Student: The target is a DUF4174 domain-containing protein from an unclassified Methylobacterium: MIRGFLLTMAVFLAGTGARAADDPLGAHRWAHRVVVISAPATDDSRLLAQRAALAALPDALRARDLVVLEAVGAEAPARRLRESLKLPPDTFRVVLVGKDGEAKRIAAEPLPVEALFSTIDAMPMRRDEAKRRGEIGR

The starting nanobody, numbered sequentially along its chain, is: QVQLVESGGGLVQAGGSLRLSCAASGSTFSINPMGWYRQAPGKQRDFLAVISRGGSTYYADSVKGRFTISRDNAKNTAYLQMNSLKVEDTAVYYCAAGVKTPPLTYYWGQGTQVTVSS

The predicted pose of the binder on its target:
Amino acid sequence: MIRGFLLTMAVFLAGTGARAADDPLGAHRWAHRVVVISAPATDDSRLLAQRAALAALPDALRARDLVVLEAVGAEAPARRLRESLKLPPDTFRVVLVGKDGEAKRIAAEPLPVEALFSTIDAMPMRRDEAKRRGEIGR
Amino acid sequence: QVQLVESGGGLVQAGGSLRLSCAASGSTFSINPMGWYRQAPGKQRDFLAVISRGGSTYYADSVKGRFTISRDNAKNTAYLQMNSLKVEDTAVYYCAAGVKTPPLTYYWGQGTQVTVSS
Repeated sequence: MIRGFLLTMAVFLAGTGARAADDPLGAHRWAHRVVVISAPATDDSRLLAQRAALAALPDALRARDLVVLEAVGAEAPARRLRESLKLPPDTFRVVLVGKDGEAKRIAAEPLPVEALFSTIDAMPMRRDEAKRRGEIGR
Repeated sequence: QVQLVESGGGLVQAGGSLRLSCAASGSTFSINPMGWYRQAPGKQRDFLAVISRGGSTYYADSVKGRFTISRDNAKNTAYLQMNSLKVEDTAVYYCAAGVKTPPLTYYWGQGTQVTVSS
């Protein structure tokens, strides 16, 4: 099987950084931009709105190497993610994290997808990526 | 697992009103949330409104005060009441429903056309 063959040939590199569950932001560094959605509860309407807006445009997310992470509720993984970004535990926040691991934009209300993409598309690294990939006017 | 059917679209004069319905069928027990979107020709699909199973709502700024989302959990149906319609509201309107599965999955309807004439 090609996947099984790749498993044996690719030899999982033991000790090659943290698993996504242990350091979810670090796992994306230099590979993806990250939208982190922090909310106090699973039924927070701002969380639901931000999720829904992003879910409508999967190709546009992929073109920008953009992934979504969530810190919802009071469980330890959510607390750790919020603490790593210095986010309050009891209110909504959305954060755009660049490929360099730095927070580029923080908002207290859901970001319109246009605003999110405009912020990304203004980055020099994003413009260089689009040129190398032949993506113009995206 | 979930099918969504929008209805209630049509032609309306500017300033008029329409009420859209979205009926969900299939494995509907775990639906949360339901939402409305629209797509005009040559544009990307825009978020309009979302409602949780518990009734919490959020609206895009472009429709706040004019559109109202509601739902009937017993009928697995969401509604969009659209008032004070403008020509700019002309679009295909889509319903979406989120189902909490690993991962969270969104289901979409086929869309219903709304045309606002001046």

Tutor: All the structures and changes in binding discussed here are computed, and none is measured.

Student: What does T57S do in the binder's CDR2?

Tutor: The modelled interface improves. The backbone of T57 hydrogen-bonds to the target's S45, whereas serine, a methyl group smaller, only grazes that residue. The contacts don't explain the gain, but S57 is carried forward.

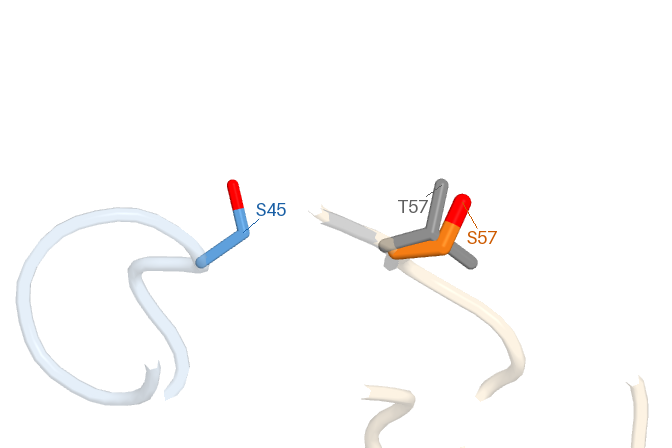
T57S beside the target's S45, with the old side chain gray, the new one orange and target residues blue. These views use one predicted model apiece and draw its polar contacts as dashes; the text counts only contacts that most of the models share.

Student: And P33A, in CDR1?

Tutor: The calculation strongly favors it. Proline and alanine both rest against the target's L48, so alanine may simply fit the space better or free the backbone from proline's ring. The best design so far now has A33 and S57.

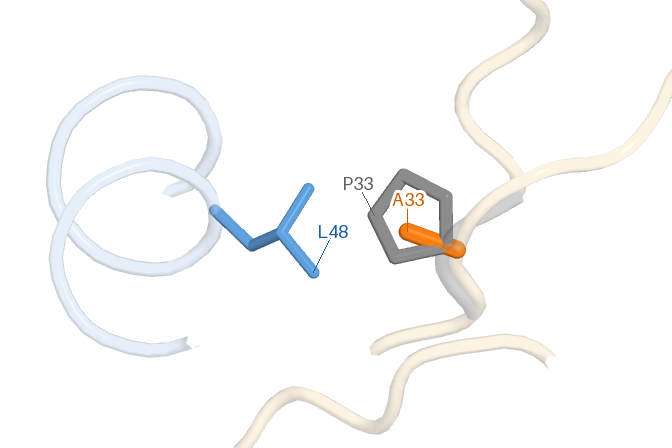
P33A by the target's L48, with the old binder laid onto the new pose.

Student: How does Y107D fare in CDR3?

Tutor: It is disfavored by the calculation. Neither residue holds a steady contact with the target, yet the binder's pose shifts. Replacing a ring with a charge may disturb the loop indirectly, and Y107 stays.

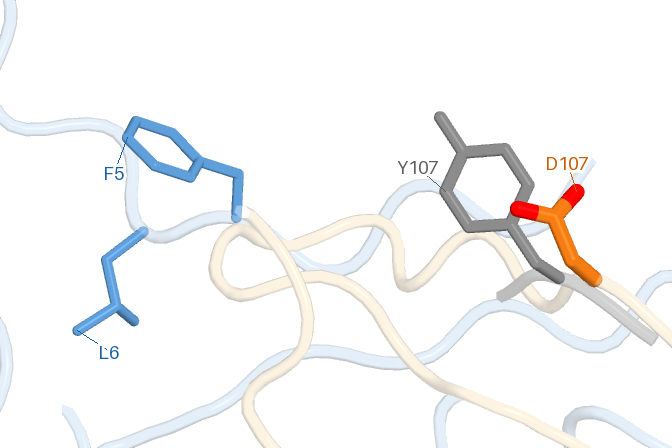
Y107D, shown with the target's F5 and L6.

Student: What about L104G, in the same loop?

Tutor: The modelled interface is essentially unchanged. Leucine lies against the target's R51 and glycine hardly reaches it, which suggests that this contact contributes little. The best design so far keeps L104.

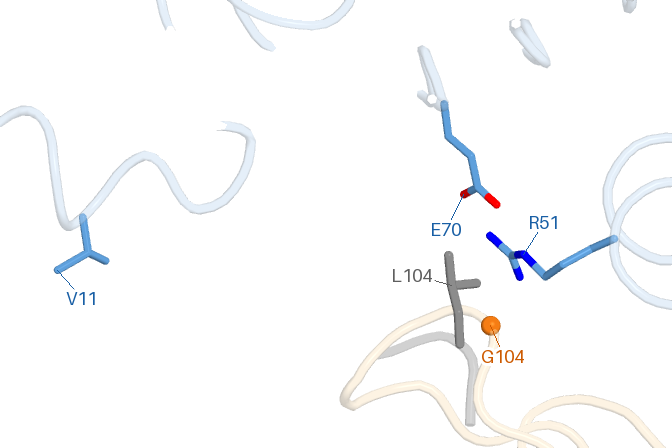
L104G with the target's V11, R51 and E70.

Student: What happens with Y106E, also in CDR3?

Tutor: The modelled interface deteriorates sharply. Tyrosine covers the target's A52 and A55, small nonpolar residues on a helix. With glutamate, no reliable pose emerges, perhaps because a charged side chain is a poor cover for that patch.

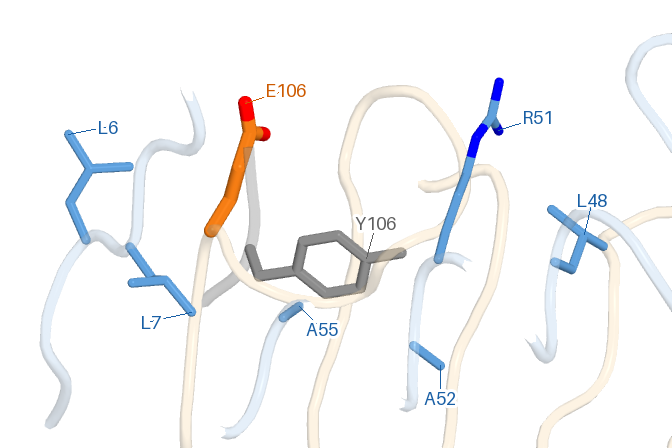
Y106E laid onto the earlier design's pose, with the target's L6, L7, L48, R51, A52 and A55.

Student: Suppose the binder takes L104F?

Tutor: The calculation disfavors that. Phenylalanine still leans on the target's R51, but the binder's framework R45 loses its contact with the target's A56. Since glycine is tolerated here, the extra bulk may be the trouble.

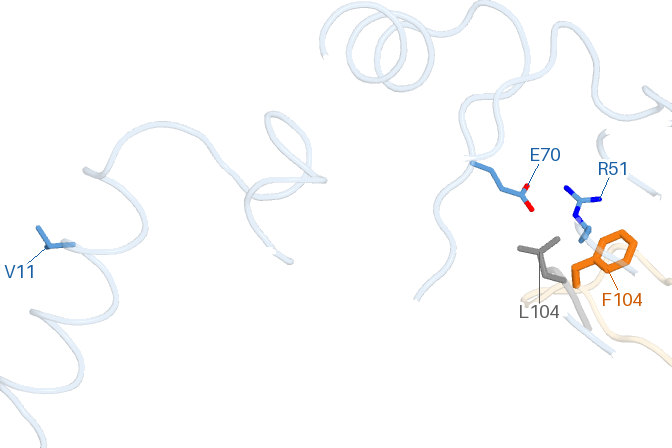
L104F with the target's V11, R51 and E70.

Student: And its neighbor, with T105L?

Tutor: This mutant is disfavored by the calculation. Neither threonine nor leucine touches the target consistently, so the contacts leave the cause open. T105 remains.

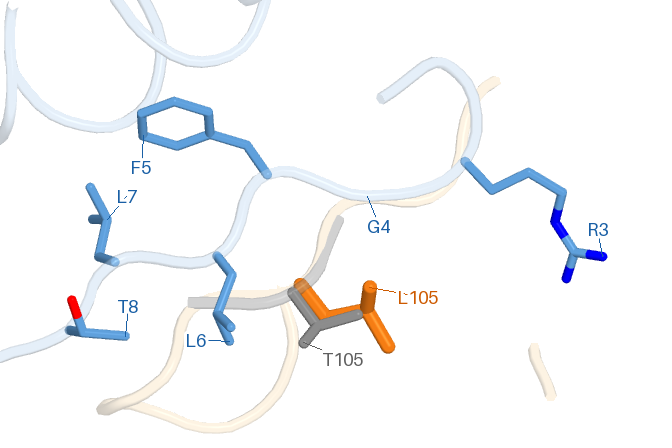
T105L alongside the target's R3, G4, F5, L6, L7 and T8.

Student: How does Y106T come out?

Tutor: It is heavily disfavored by the calculation, and the binder's placement becomes uncertain. Threonine is uncharged, but probably too short to span the target's A52 and A55 as tyrosine does.

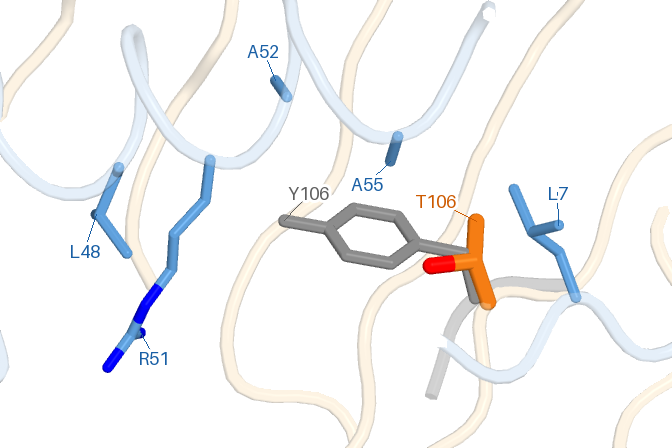
Y106T laid onto the earlier design's pose, with the target's L7, L48, R51, A52 and A55.

Student: And Y106K?

Tutor: The modelled interface deteriorates greatly. Lysine makes no lasting contact in place of tyrosine's, the pose moves, and the binder's R45 and W108 both come away from the target's A56. A long, flexible chain seems no substitute for the ring.

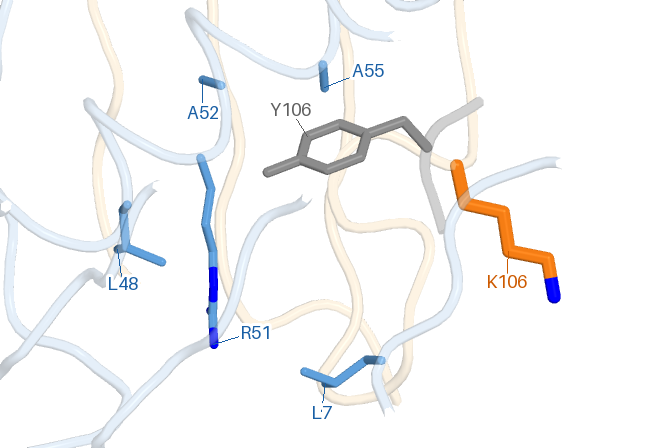
Y106K with the target's L7, L48, R51, A52 and A55.

Student: What does S56F do in CDR2?

Tutor: The calculation disfavors it by a wide margin. Serine just brushes the target's S45, and phenylalanine leaves no dependable pose to inspect. There may be too little room for a ring, so S56 stays.

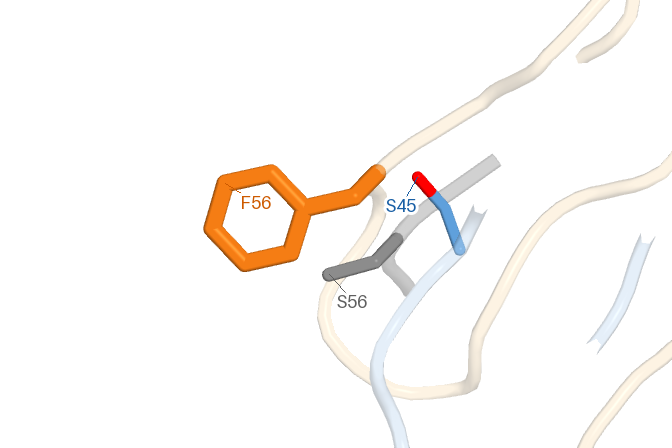
S56F beside the target's S45.

Student: What about G98E, in CDR3?

Tutor: With this mutation the modelled interface improves. Glycine has no steady contact, while glutamate forms a salt bridge with the target's R51. Pairing those opposite charges is the likely source of the gain. E98 joins A33 and S57 in the best design so far.

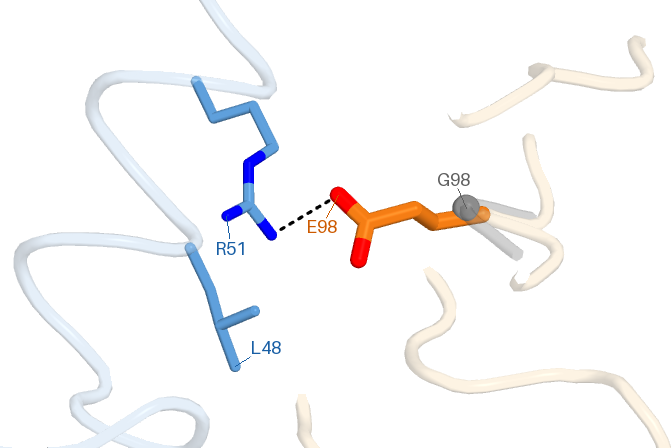
G98E with the target's L48 and R51.

Student: How does Y58V fare in CDR2?

Tutor: It is strongly disfavored by the calculation. Tyrosine lies across the target's S45, R46, A49 and P110 and hydrogen-bonds to E109. Valine, short and lacking a hydroxyl, retains only S45 and A49.

The pose also shifts. The binder's V50 picks up the target's A52, but V50 and F47 lose A49, and A33 loses L48. That suggests Y58 helps seat the whole binder, and it is kept.

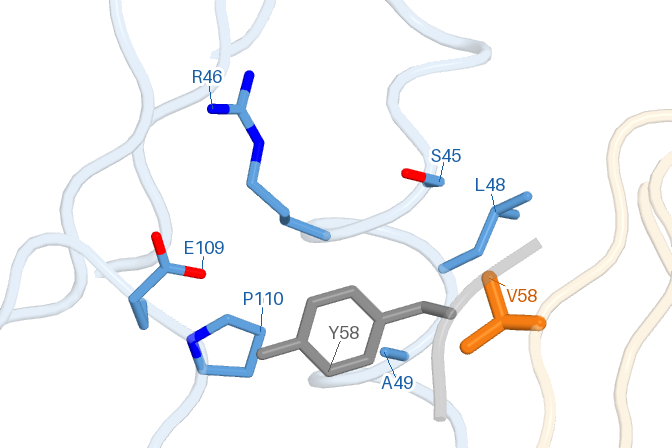
Y58V with the target's S45, R46, L48, A49, E109 and P110.

Student: What is the result of Y106L?

Tutor: The modelled interface deteriorates markedly. In the best design so far, tyrosine rests on the target's R51 as well as A52 and A55. Leucine only skims A55, and the binder's R45 loses the target's A56. Being hydrophobic is apparently not enough, and the ring's reach and flat shape probably matter.

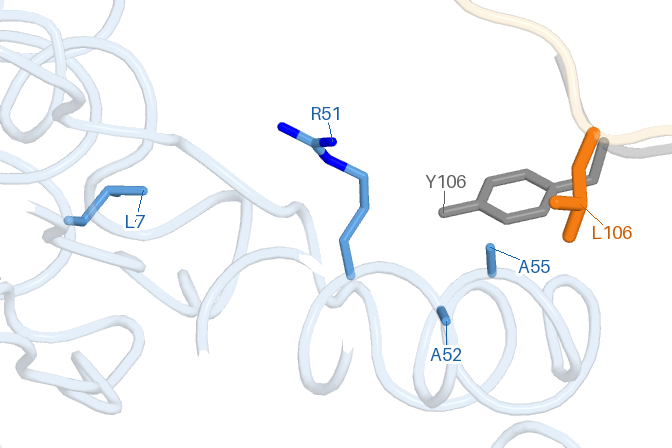
Y106L with the target's L7, R51, A52 and A55.

Student: And Y106E, now that E98 is present?

Tutor: The calculation disfavors it here too, though less severely than before. Glutamate gives up tyrosine's packing on the target's R51, A52 and A55 for a glancing touch on A55. Unlike E98, it forms no salt bridge with R51, so a nearby opposite charge is no guarantee of one.

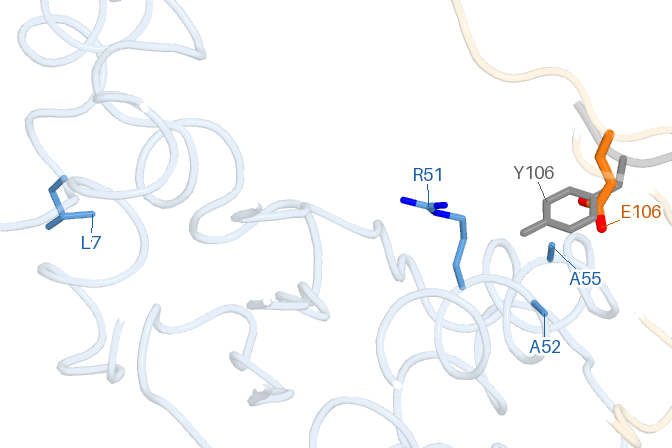
Y106E with the target's L7, R51, A52 and A55.

Student: What does Y107F do?

Tutor: The calculation shows no clear preference. Neither ring engages the target steadily. Set beside the aspartate mutant, this suggests that the hydroxyl is dispensable while the ring may support the loop. Y107 is retained.

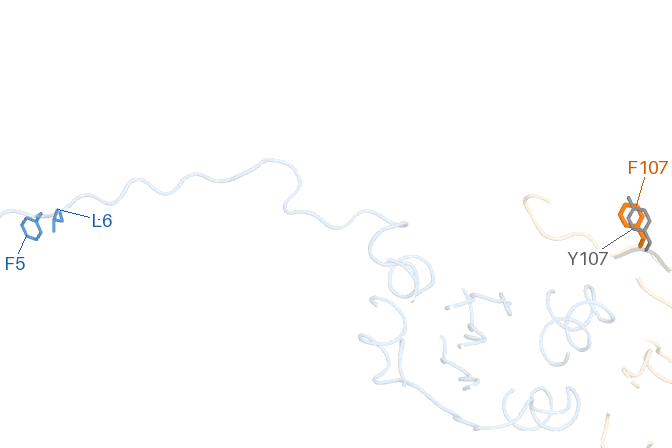
Y107F, shown with the target's F5 and L6.

Student: And A33F, in CDR1?

Tutor: The modelled interface deteriorates severely. Alanine sits against the target's L48, whereas the phenylalanine mutant has no trustworthy pose. With alanine also favored over proline, this looks like a tight spot that suits a small side chain.

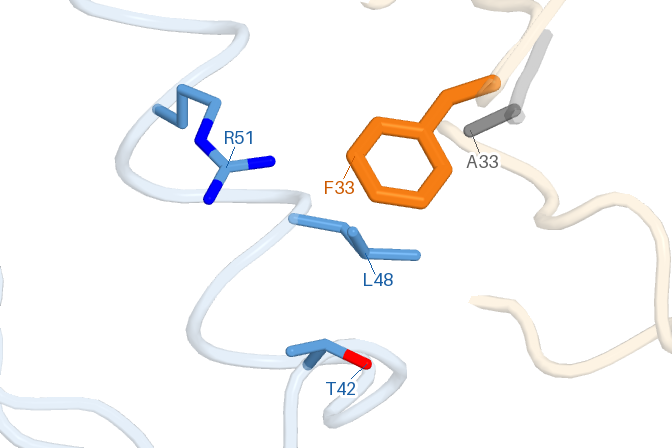
A33F with the target's T42, L48 and R51.

Student: Which design is best overall?

Tutor: The one combining P33A, T57S and G98E. The calculation favors it strongly over the start, and its interface is predicted with confidence.

Its sequence is: QVQLVESGGGLVQAGGSLRLSCAASGSTFSINAMGWYRQAPGKQRDFLAVISRGGSSYYADSVKGRFTISRDNAKNTAYLQMNSLKVEDTAVYYCAAEVKTPPLTYYWGQGTQVTVSS

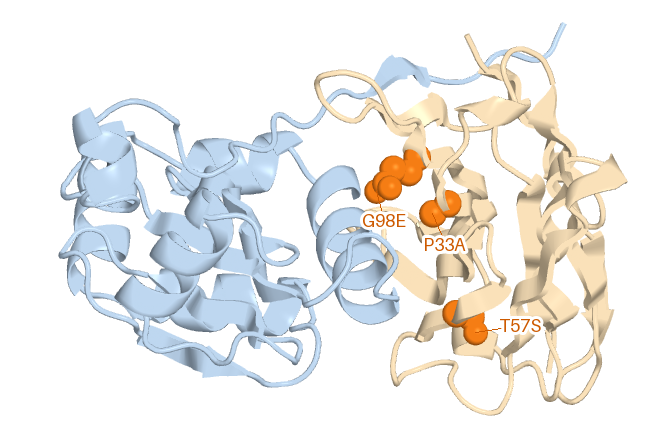
The final complex, with the target pale blue, the binder pale orange and the side chains that differ from the start as orange spheres.

Student: So what does this target want from a binder?

Tutor: The predictions favor covering its alanine-rich helical surface with aromatic side chains. The binder's Y58 spans the target's S45, R46, A49 and P110 and bonds to E109, while Y106 covers R51, A52 and A55. The binder's framework Y37, F47 and W108 also pack along this surface, with Y37 hydrogen-bonding to the backbone of A52, though no mutant tests them.

They also favor a small residue at binder position 33 against the target's L48, glutamate at 98 to pair with the target's R51, and serine over threonine at 57. They argue against bulky rings at binder positions 33, 56 and 104, leucine at 105, aspartate at 107, and trading the tyrosine at 58 or 106 for a nonaromatic side chain.